An arginine on a loop just past a helix is the most distinctive residue of this site on the MPN domain-containing protein from Rhodospirillales. A 66-residue minibinder was modelled against it and mutated, and each mutant was compared with the best design so far, the incumbent. All structures here were computed, and the rankings reflect predictions about the interface, not measurements of affinity.

Target: MTAMGSGDWDRLFGGGEPLPPRIVLPGALAESIRAAARSAYPDEGCGLLVGQGERVTRVVPSRNVALRGRDRFEVDPRVRLDLMKALRGTPERLLGHWHSHPDAPAVPSATDLAQAYEPALLWLICGVSGTGEAALSAWKMVPEAGAFTPVPLVVEDVTRG

Starting binder: MSIEEAWVRSLIRYIKSLLKEMAKRKDDPEAYERLKRQLQDILDSGDWEYEGAEELKEEIEEVLLQ

Modelled complex:
Amino acid sequence: MTAMGSGDWDRLFGGGEPLPPRIVLPGALAESIRAAARSAYPDEGCGLLVGQGERVTRVVPSRNVALRGRDRFEVDPRVRLDLMKALRGTPERLLGHWHSHPDAPAVPSATDLAQAYEPALLWLICGVSGTGEAALSAWKMVPEAGAFTPVPLVVEDVTRG
Amino acid sequence: MSIEEAWVRSLIRYIKSLLKEMAKRKDDPEAYERLKRQLQDILDSGDWEYEGAEELKEEIEEVLLQ
């Protein structure tokens, strides 16, 4: 086994890029997430979140490529890679992803925790019901605690254009 | 931190997370192969023009040969 690159990765990775202390979600983007969650129901919907500072600036659609999409999600890796390439040279970054919980609350599940191997990403969760409820919450994985903790989420009013 | 440095760090963080998860999932062939394909896609279509890229690329190539 080669130990090459470990020290170089630590140098390049050092300093971290912590999530901002709160997340601001424009109302139009919040509604697009809720609509996508309703459209995917009873399967889990998902997508990617692009932001600058504390503000979500874009929601990038993705199909859920998970084989059993009722209780888990997987963002299309090609969409993710293409997005990361497109962000080079811009002040925007991949902030995280969203997914929905059909008929379940907007809190992380045991499946979510088992799949949270990227602690730098924001997890936005939409609890969606068959009657159209679509509650939003934001979370981050804290590896030292082995658990998600809440991230304050401010959902702005939809702009009357 | 510069826009370029932030971008490079985000890519390295993703790659490092994939490598760590692959090691964790070596007894789950479908998960392992899914993660391996993601690394292969990064190798084939990633941007490699930055400080430290050659060493990182070599490490990925070594993993993909296993």

The arginine, target Arg88, began in salt bridges with binder Glu4 and Asp47. The binder's first two helices lay against the target helix bearing Leu81 and Met84, while its first and third helices met Trp9 near the target's N-terminus.

## Mutant 1: Arg9Ala

Arg9Ala, in the binder's first helix, ranked higher than the starting design and became the incumbent. The arginine had hydrogen-bonded to the backbone of target Gly14, whereas the alanine rested against target Phe13. A methyl group beside an aromatic ring probably suited this spot better than a long, flexible, charged chain.

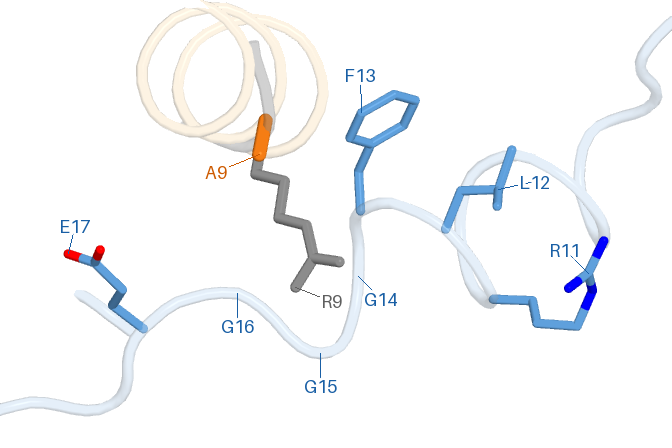
Arg9Ala near target Phe13 and Gly14, with the old side chain in gray, the new one in orange and target residues in blue. Only one of the repeated predictions is pictured each time, with dashes for its possible hydrogen bonds; the description keeps to bonds found in a majority of the models.

## Mutant 2: Asp41Val

Asp41Val, in the second helix, also ranked higher and was carried forward. In the incumbent, the aspartate only grazed target Leu81. Valine nestled against target Pro77, Arg78 and Leu81, suggesting that this patch favored a nonpolar partner despite its arginine. Elsewhere, binder Glu30 gained a salt bridge to target Arg68, and binder Arg25 lost a hydrogen bond to the backbone of target Ala114.

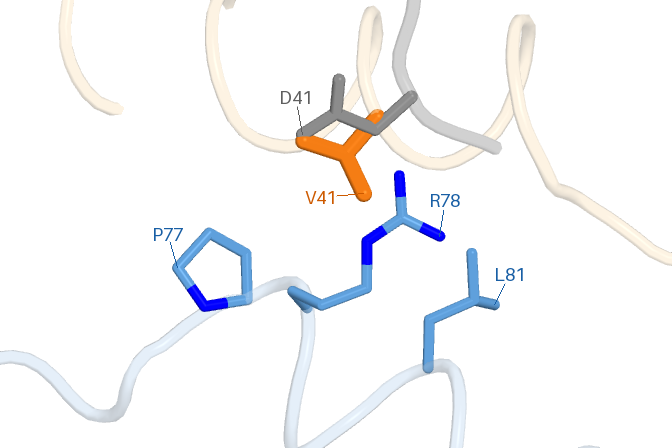
Asp41Val beside target Pro77, Arg78 and Leu81.

## Mutant 3: Tyr14Trp

With Tyr14Trp in the first helix, the ranking hardly moved, and the incumbent stayed. Both rings lay against target Arg80 and Met84, but tryptophan exchanged the tyrosine's contact with target Glu118 for one with target Leu81. Either aromatic seemed able to cover this surface.

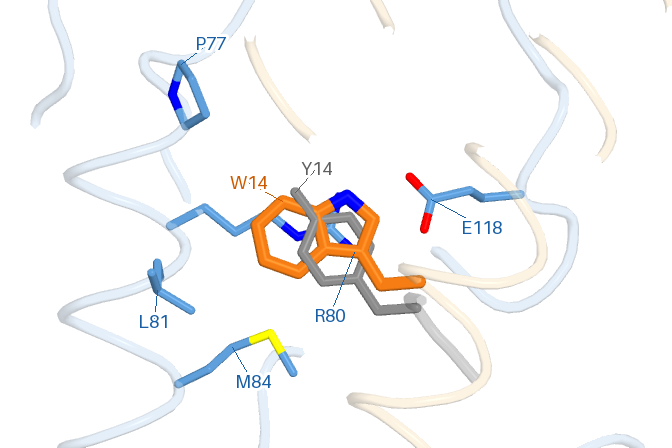
Tyr14Trp among target Arg80, Leu81, Met84 and Glu118.

## Mutant 4: Ser10Pro, Lys20Glu, Asp47Thr

Together, Ser10Pro, Lys20Glu and Asp47Thr ranked far lower and were dropped. In the first helix, position 10 only brushed target Met84 and position 20 had no lasting target contact, before or after. In the loop, Thr47 lacked the aspartate's salt bridge to target Arg88. The hydrogen bonds from binder Trp7 to the target Met84 backbone and from the binder Glu49 backbone to Arg88 also disappeared. A proline distorting the helix and a weakened hold on the arginine were both plausible causes.

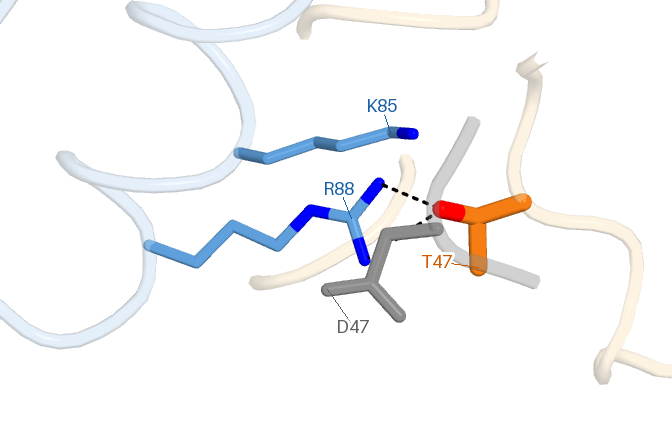
Asp47Thr beside target Lys85 and Arg88.

## Mutant 5: Asp47Trp

Asp47Trp alone left the design far lower in the ranking and was discarded. The indole settled against target Leu81, giving up the salt bridge to target Arg88, and the binder Glu49 backbone let go of that arginine too. New hydrophobic contact apparently could not replace the loop's polar bonds.

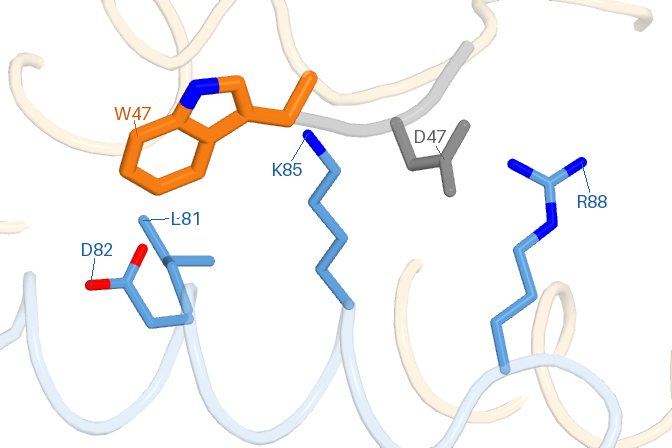
Asp47Trp with target Leu81, Lys85 and Arg88.

## Mutant 6: Ile42Val

Ile42Val, in the second helix, ranked level with the incumbent and was not kept. Valine made fuller contact with target Leu81 than isoleucine had, while binder Arg37 lost its salt bridge to target Glu74. Either branched hydrophobic residue appeared adequate here.

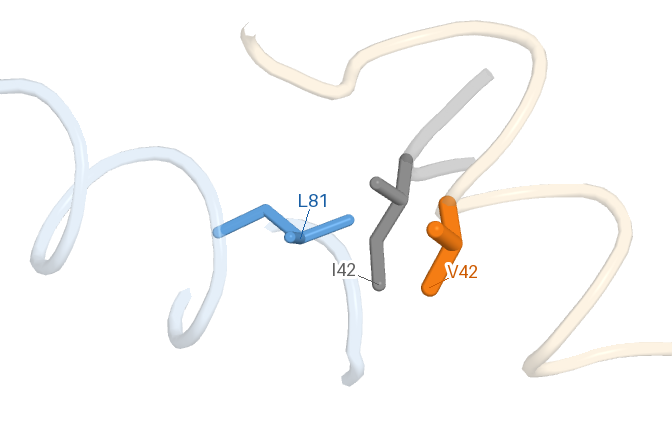
Ile42Val next to target Leu81.

## Mutant 7: Ile12Val, Arg13Thr, Ser45Glu

The combination of Ile12Val, Arg13Thr and Ser45Glu ranked higher and took over as incumbent. In the first helix, Val12 reached target Trp9, where isoleucine had held no stable contact. Thr13 sat against target Gly15, replacing the arginine's hydrogen bond to that backbone and its contact with target Ala120. In the second helix, Glu45 kept the backbone hydrogen bond to target Lys85 but brought a like charge close to target Asp82. The shorter first-helix residues may have fitted the target's N-terminal segment more closely, though no mutation could be credited individually.

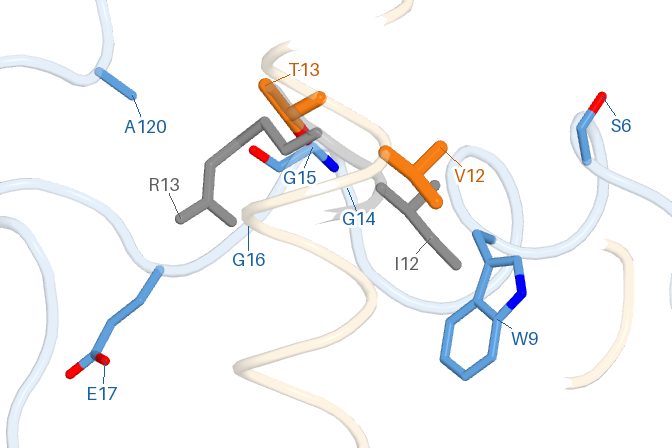
Ile12Val and Arg13Thr near target Trp9, Gly15 and Ala120.

## Mutant 8: Leu56Ile

Leu56Ile, in the third helix, made no real difference to the ranking, so leucine remained. Both isomers touched target Ser6, a contact that seemed indifferent to where the side chain branched.

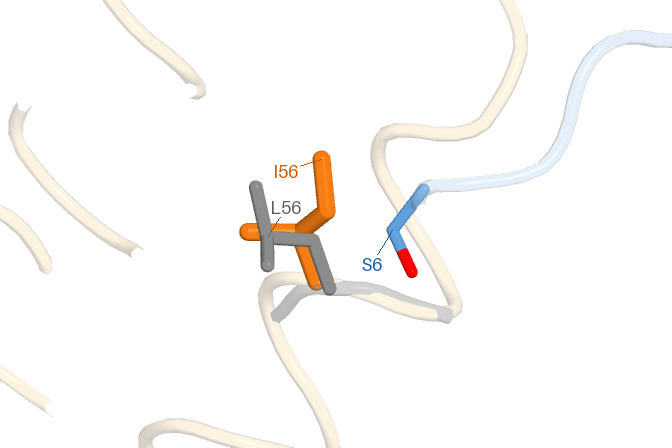
Leu56Ile beside target Ser6.

## Mutant 9: Ala9Val

The Ala9Val mutant ranked far lower and was set aside. Valine added target Trp9 to the alanine's contact with target Phe13. However, binder Glu4 and Glu49 lost their bonds to target Arg88, and binder Trp7 lost its bond to the target Met84 backbone. The extra bulk may have levered the first helix out of place. Since alanine had also outranked arginine, the position appeared to favor a very small residue.

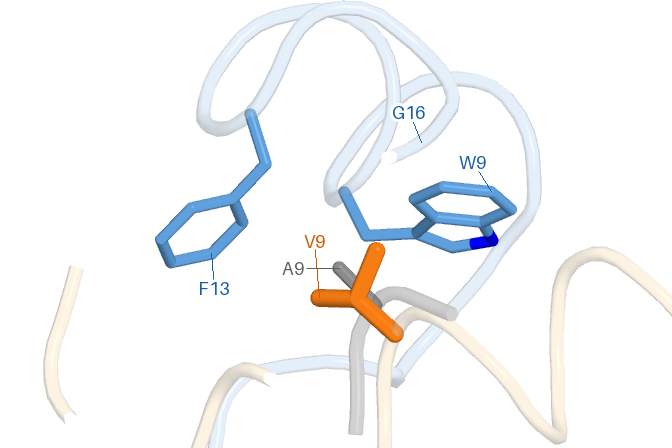
Ala9Val against target Trp9 and Phe13.

## Mutant 10: Glu5Met

Glu5Met, early in the first helix, ranked alongside the incumbent without replacing it. Methionine lay against target Trp9 and Phe13, just as glutamate had. The contact probably relied on the flexible, unbranched stretch they share more than on charge.

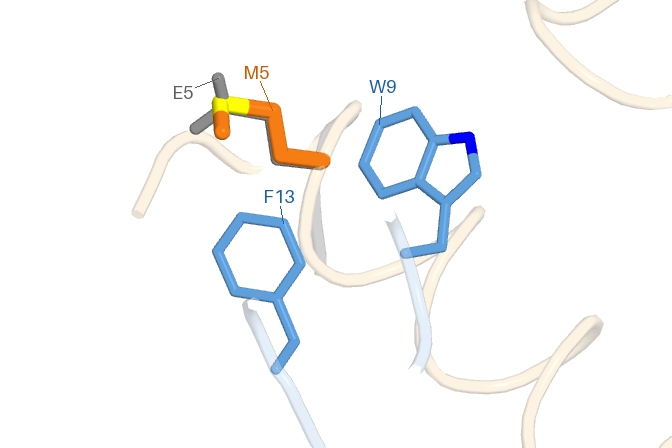
Glu5Met against target Trp9 and Phe13.

## Mutant 11: Glu5Arg, Trp7Phe, Glu21Met

Glu5Arg, Trp7Phe and Glu21Met, all in the first helix, ranked far lower as a set and were not retained. Arg5 lost target Trp9 and only skimmed target Phe13. Phe7 touched target Met84 and Arg88 but, lacking the indole NH, could not hydrogen-bond to the Met84 backbone. Met21 met target Tyr117 as glutamate had. The changes at positions 5 and 7 looked the likelier causes, but their effects were not separated.

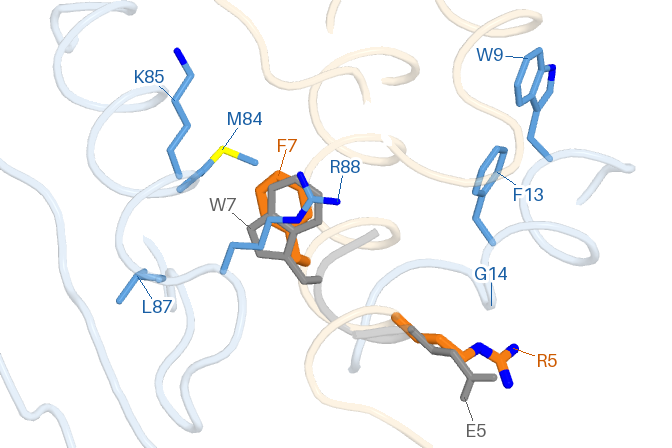
Trp7Phe and Glu5Arg with target Trp9, Phe13, Met84 and Arg88.

## Mutant 12: Trp7Gly

Trp7Gly ranked lower, and tryptophan stayed. Removing the side chain eliminated the hydrogen bond to the target Met84 backbone and most of the contact with target Arg88. Binder Gln38 also lost its hydrogen bond to target Tyr117. The indole likely served as both a donor and a flat surface for the arginine, and glycine may have loosened the helix as well.

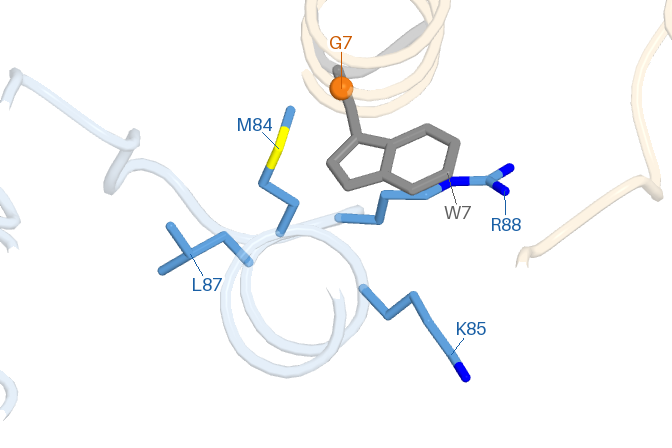
Trp7Gly beside target Met84 and Arg88.

## Mutant 13: Glu5Leu, Leu11Val, Glu51Trp

A far lower ranking followed Glu5Leu, Leu11Val and Glu51Trp, and none was carried forward. Leu5 kept target Phe13 but lost target Trp9, while Val11 preserved the contact with target Met84. In the loop, Glu51 had lain along target Ala3 and Met4, hydrogen-bonding to the Met4 backbone and, through its own backbone, to target Trp9. Trp51 abandoned all of these for target Leu81. Binder Glu4 and Glu49 also released target Arg88. The loop mutation may have unsettled the pose, although it was never tried alone.

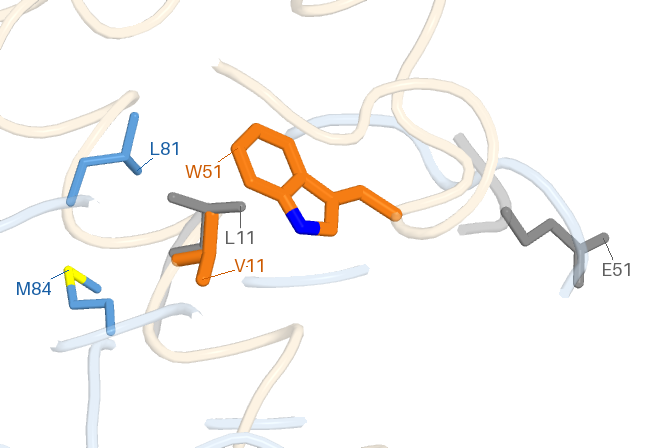
Glu51Trp and Leu11Val near target Leu81 and Met84, with the old binder laid onto the new pose.

## Mutant 14: Asp47Gln

Asp47Gln ranked about even with the incumbent, which kept its aspartate. Glutamine replaced the salt bridge to target Arg88 with a hydrogen bond and leaned against target Lys85. Set beside the threonine and tryptophan mutants, this suggested that a polar bond to the arginine mattered more than a formal negative charge.

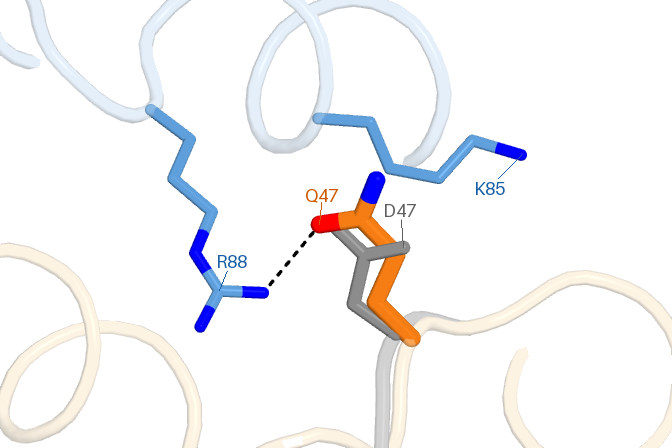
Asp47Gln beside target Lys85 and Arg88.

## Mutant 15: Lys16Arg

The ranking was essentially unchanged by Lys16Arg, in the first helix, and lysine was retained. Arginine preserved the positive charge but had only glancing contact with target Ser6, which lysine had rested against. That contact seemed to contribute little.

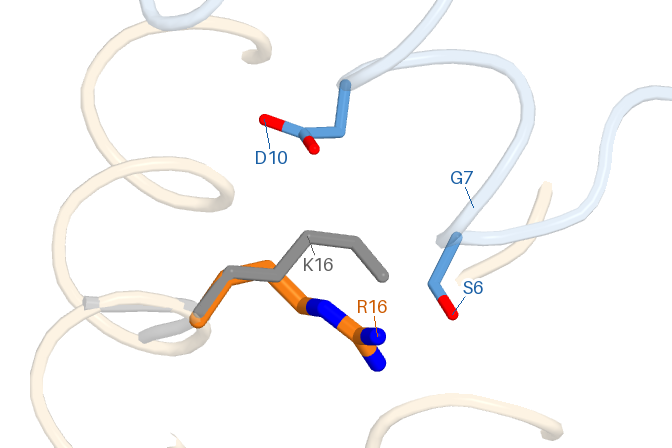
Lys16Arg near target Ser6, Gly7 and Asp10.

## Mutant 16: Tyr14Trp, Ser17Ala, Leu56Ile

Tyr14Trp, Ser17Ala and Leu56Ile together ranked no higher or lower to speak of, leaving the incumbent in place. Trp14 again traded target Glu118 for Leu81, and Ala17, like serine, stayed at the fringe of target Tyr117 and Glu118. Ile56 shifted from target Ser6 to Trp9 and Phe13. The result agreed with the neutral single mutants at positions 14 and 56.

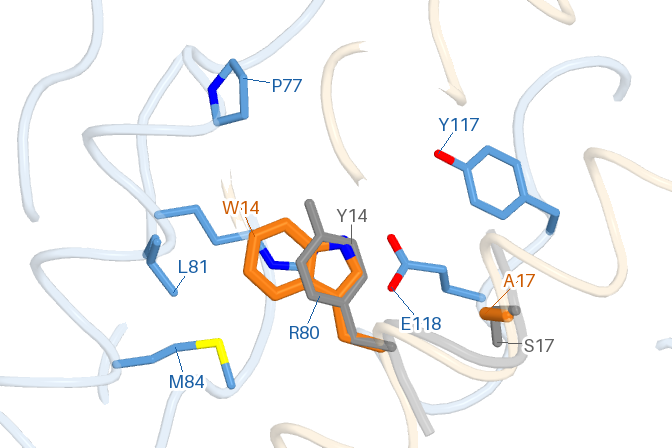
Tyr14Trp and Ser17Ala among target Arg80, Leu81, Met84, Tyr117 and Glu118.

## Mutant 17: Lys16His

Lys16His tied roughly with the incumbent and was not adopted. Histidine kept the contact with target Ser6 and added hydrogen bonds to it and to target Asp10. The contacts did not explain the lack of gain, though such bonds may merely replace ones made with water.

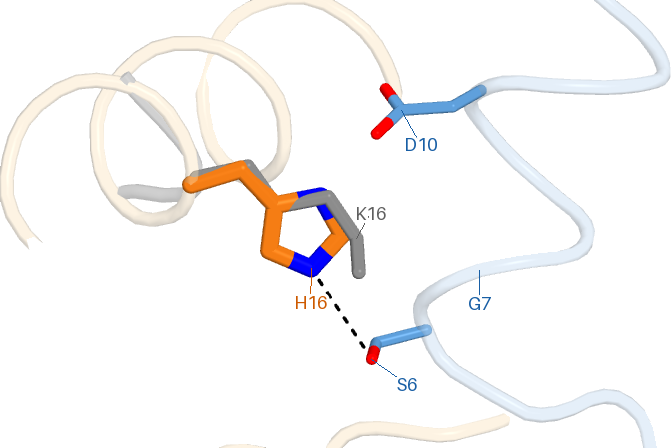
Lys16His near target Ser6, Gly7 and Asp10.

## Mutant 18: Leu35Val

Shortening a second-helix residue with Leu35Val left the ranking about where it was, and leucine stayed. Valine largely withdrew from target Tyr117. Binder Leu18, Glu21 and Gln38 also met that ring, which perhaps made the loss tolerable.

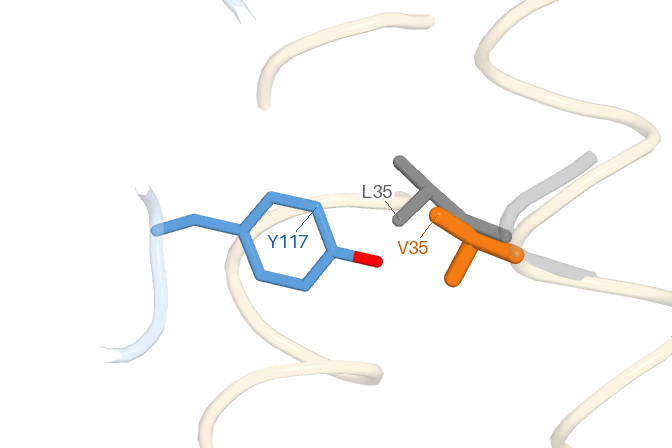
Leu35Val beside target Tyr117.

## Mutant 19: Glu5Tyr

Glu5Tyr ranked lower and was not taken up. Tyrosine still touched target Trp9 and Phe13, but binder Glu4 lost its salt bridge to target Arg88, and binder Trp7 and Gln38 lost their hydrogen bonds to the target Met84 backbone and Tyr117. A rigid ring may have displaced the helix where glutamate and methionine could adapt.

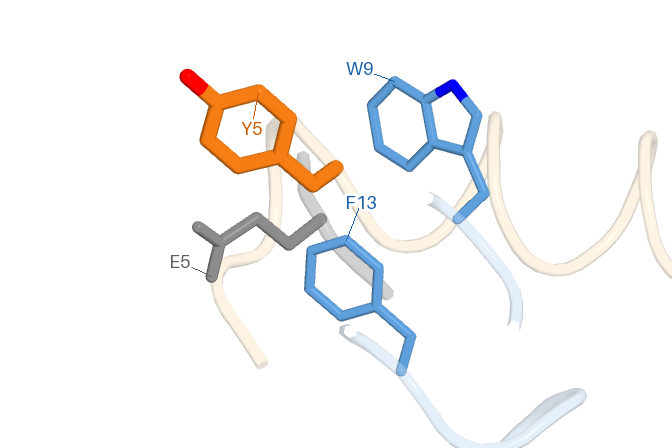
Glu5Tyr against target Trp9 and Phe13.

## The best design

Mutant 7 was the overall best, carrying Arg9Ala, Ile12Val, Arg13Thr, Asp41Val and Ser45Glu. It ranked far higher than the starting design, and its interface was predicted with confidence.

Final binder: MSIEEAWVASLVTYIKSLLKEMAKRKDDPEAYERLKRQLQVILDEGDWEYEGAEELKEEIEEVLLQ

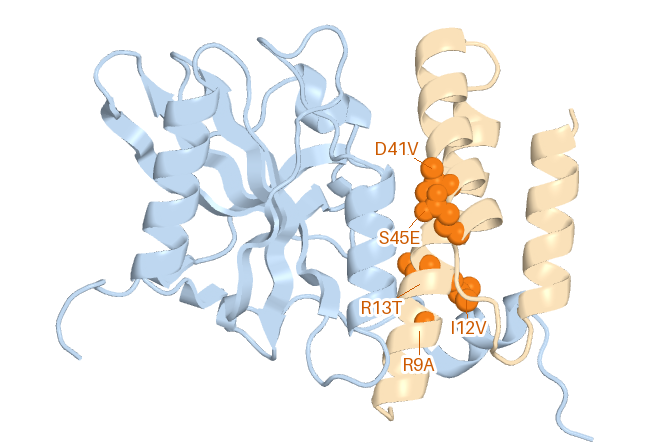
The final complex, with the target in pale blue, the binder in pale orange and side chains that differ from the start as orange spheres.

## What the target wanted

The predictions favored a binder that surrounded target Arg88, using an acid at position 4, the backbone at 49, and aspartate or glutamine at 47. Tryptophan at 7 supported that arginine while bonding to the target Met84 backbone. Every mutant that ranked lower had lost at least part of this network.

Against target Trp9 and Phe13, the predictions preferred alanine at binder position 9 and accepted glutamate or methionine at 5. Binder Val12, Thr13 and Glu45 were supported only as a group. Along the target helix from Pro77 to Met84, the favored binder residues were valine at 41, either isoleucine or valine at 42, and an aromatic at 14. Positions 16, 35 and 56 tolerated the substitutions tried.

The predictions argued against valine at 9, tyrosine at 5, glycine at 7 and tryptophan at 47. Proline at 10 and tryptophan at 51 were suspect, though tested only in combinations. Added bulk was a poor trade wherever it cost the polar bonds around target Arg88.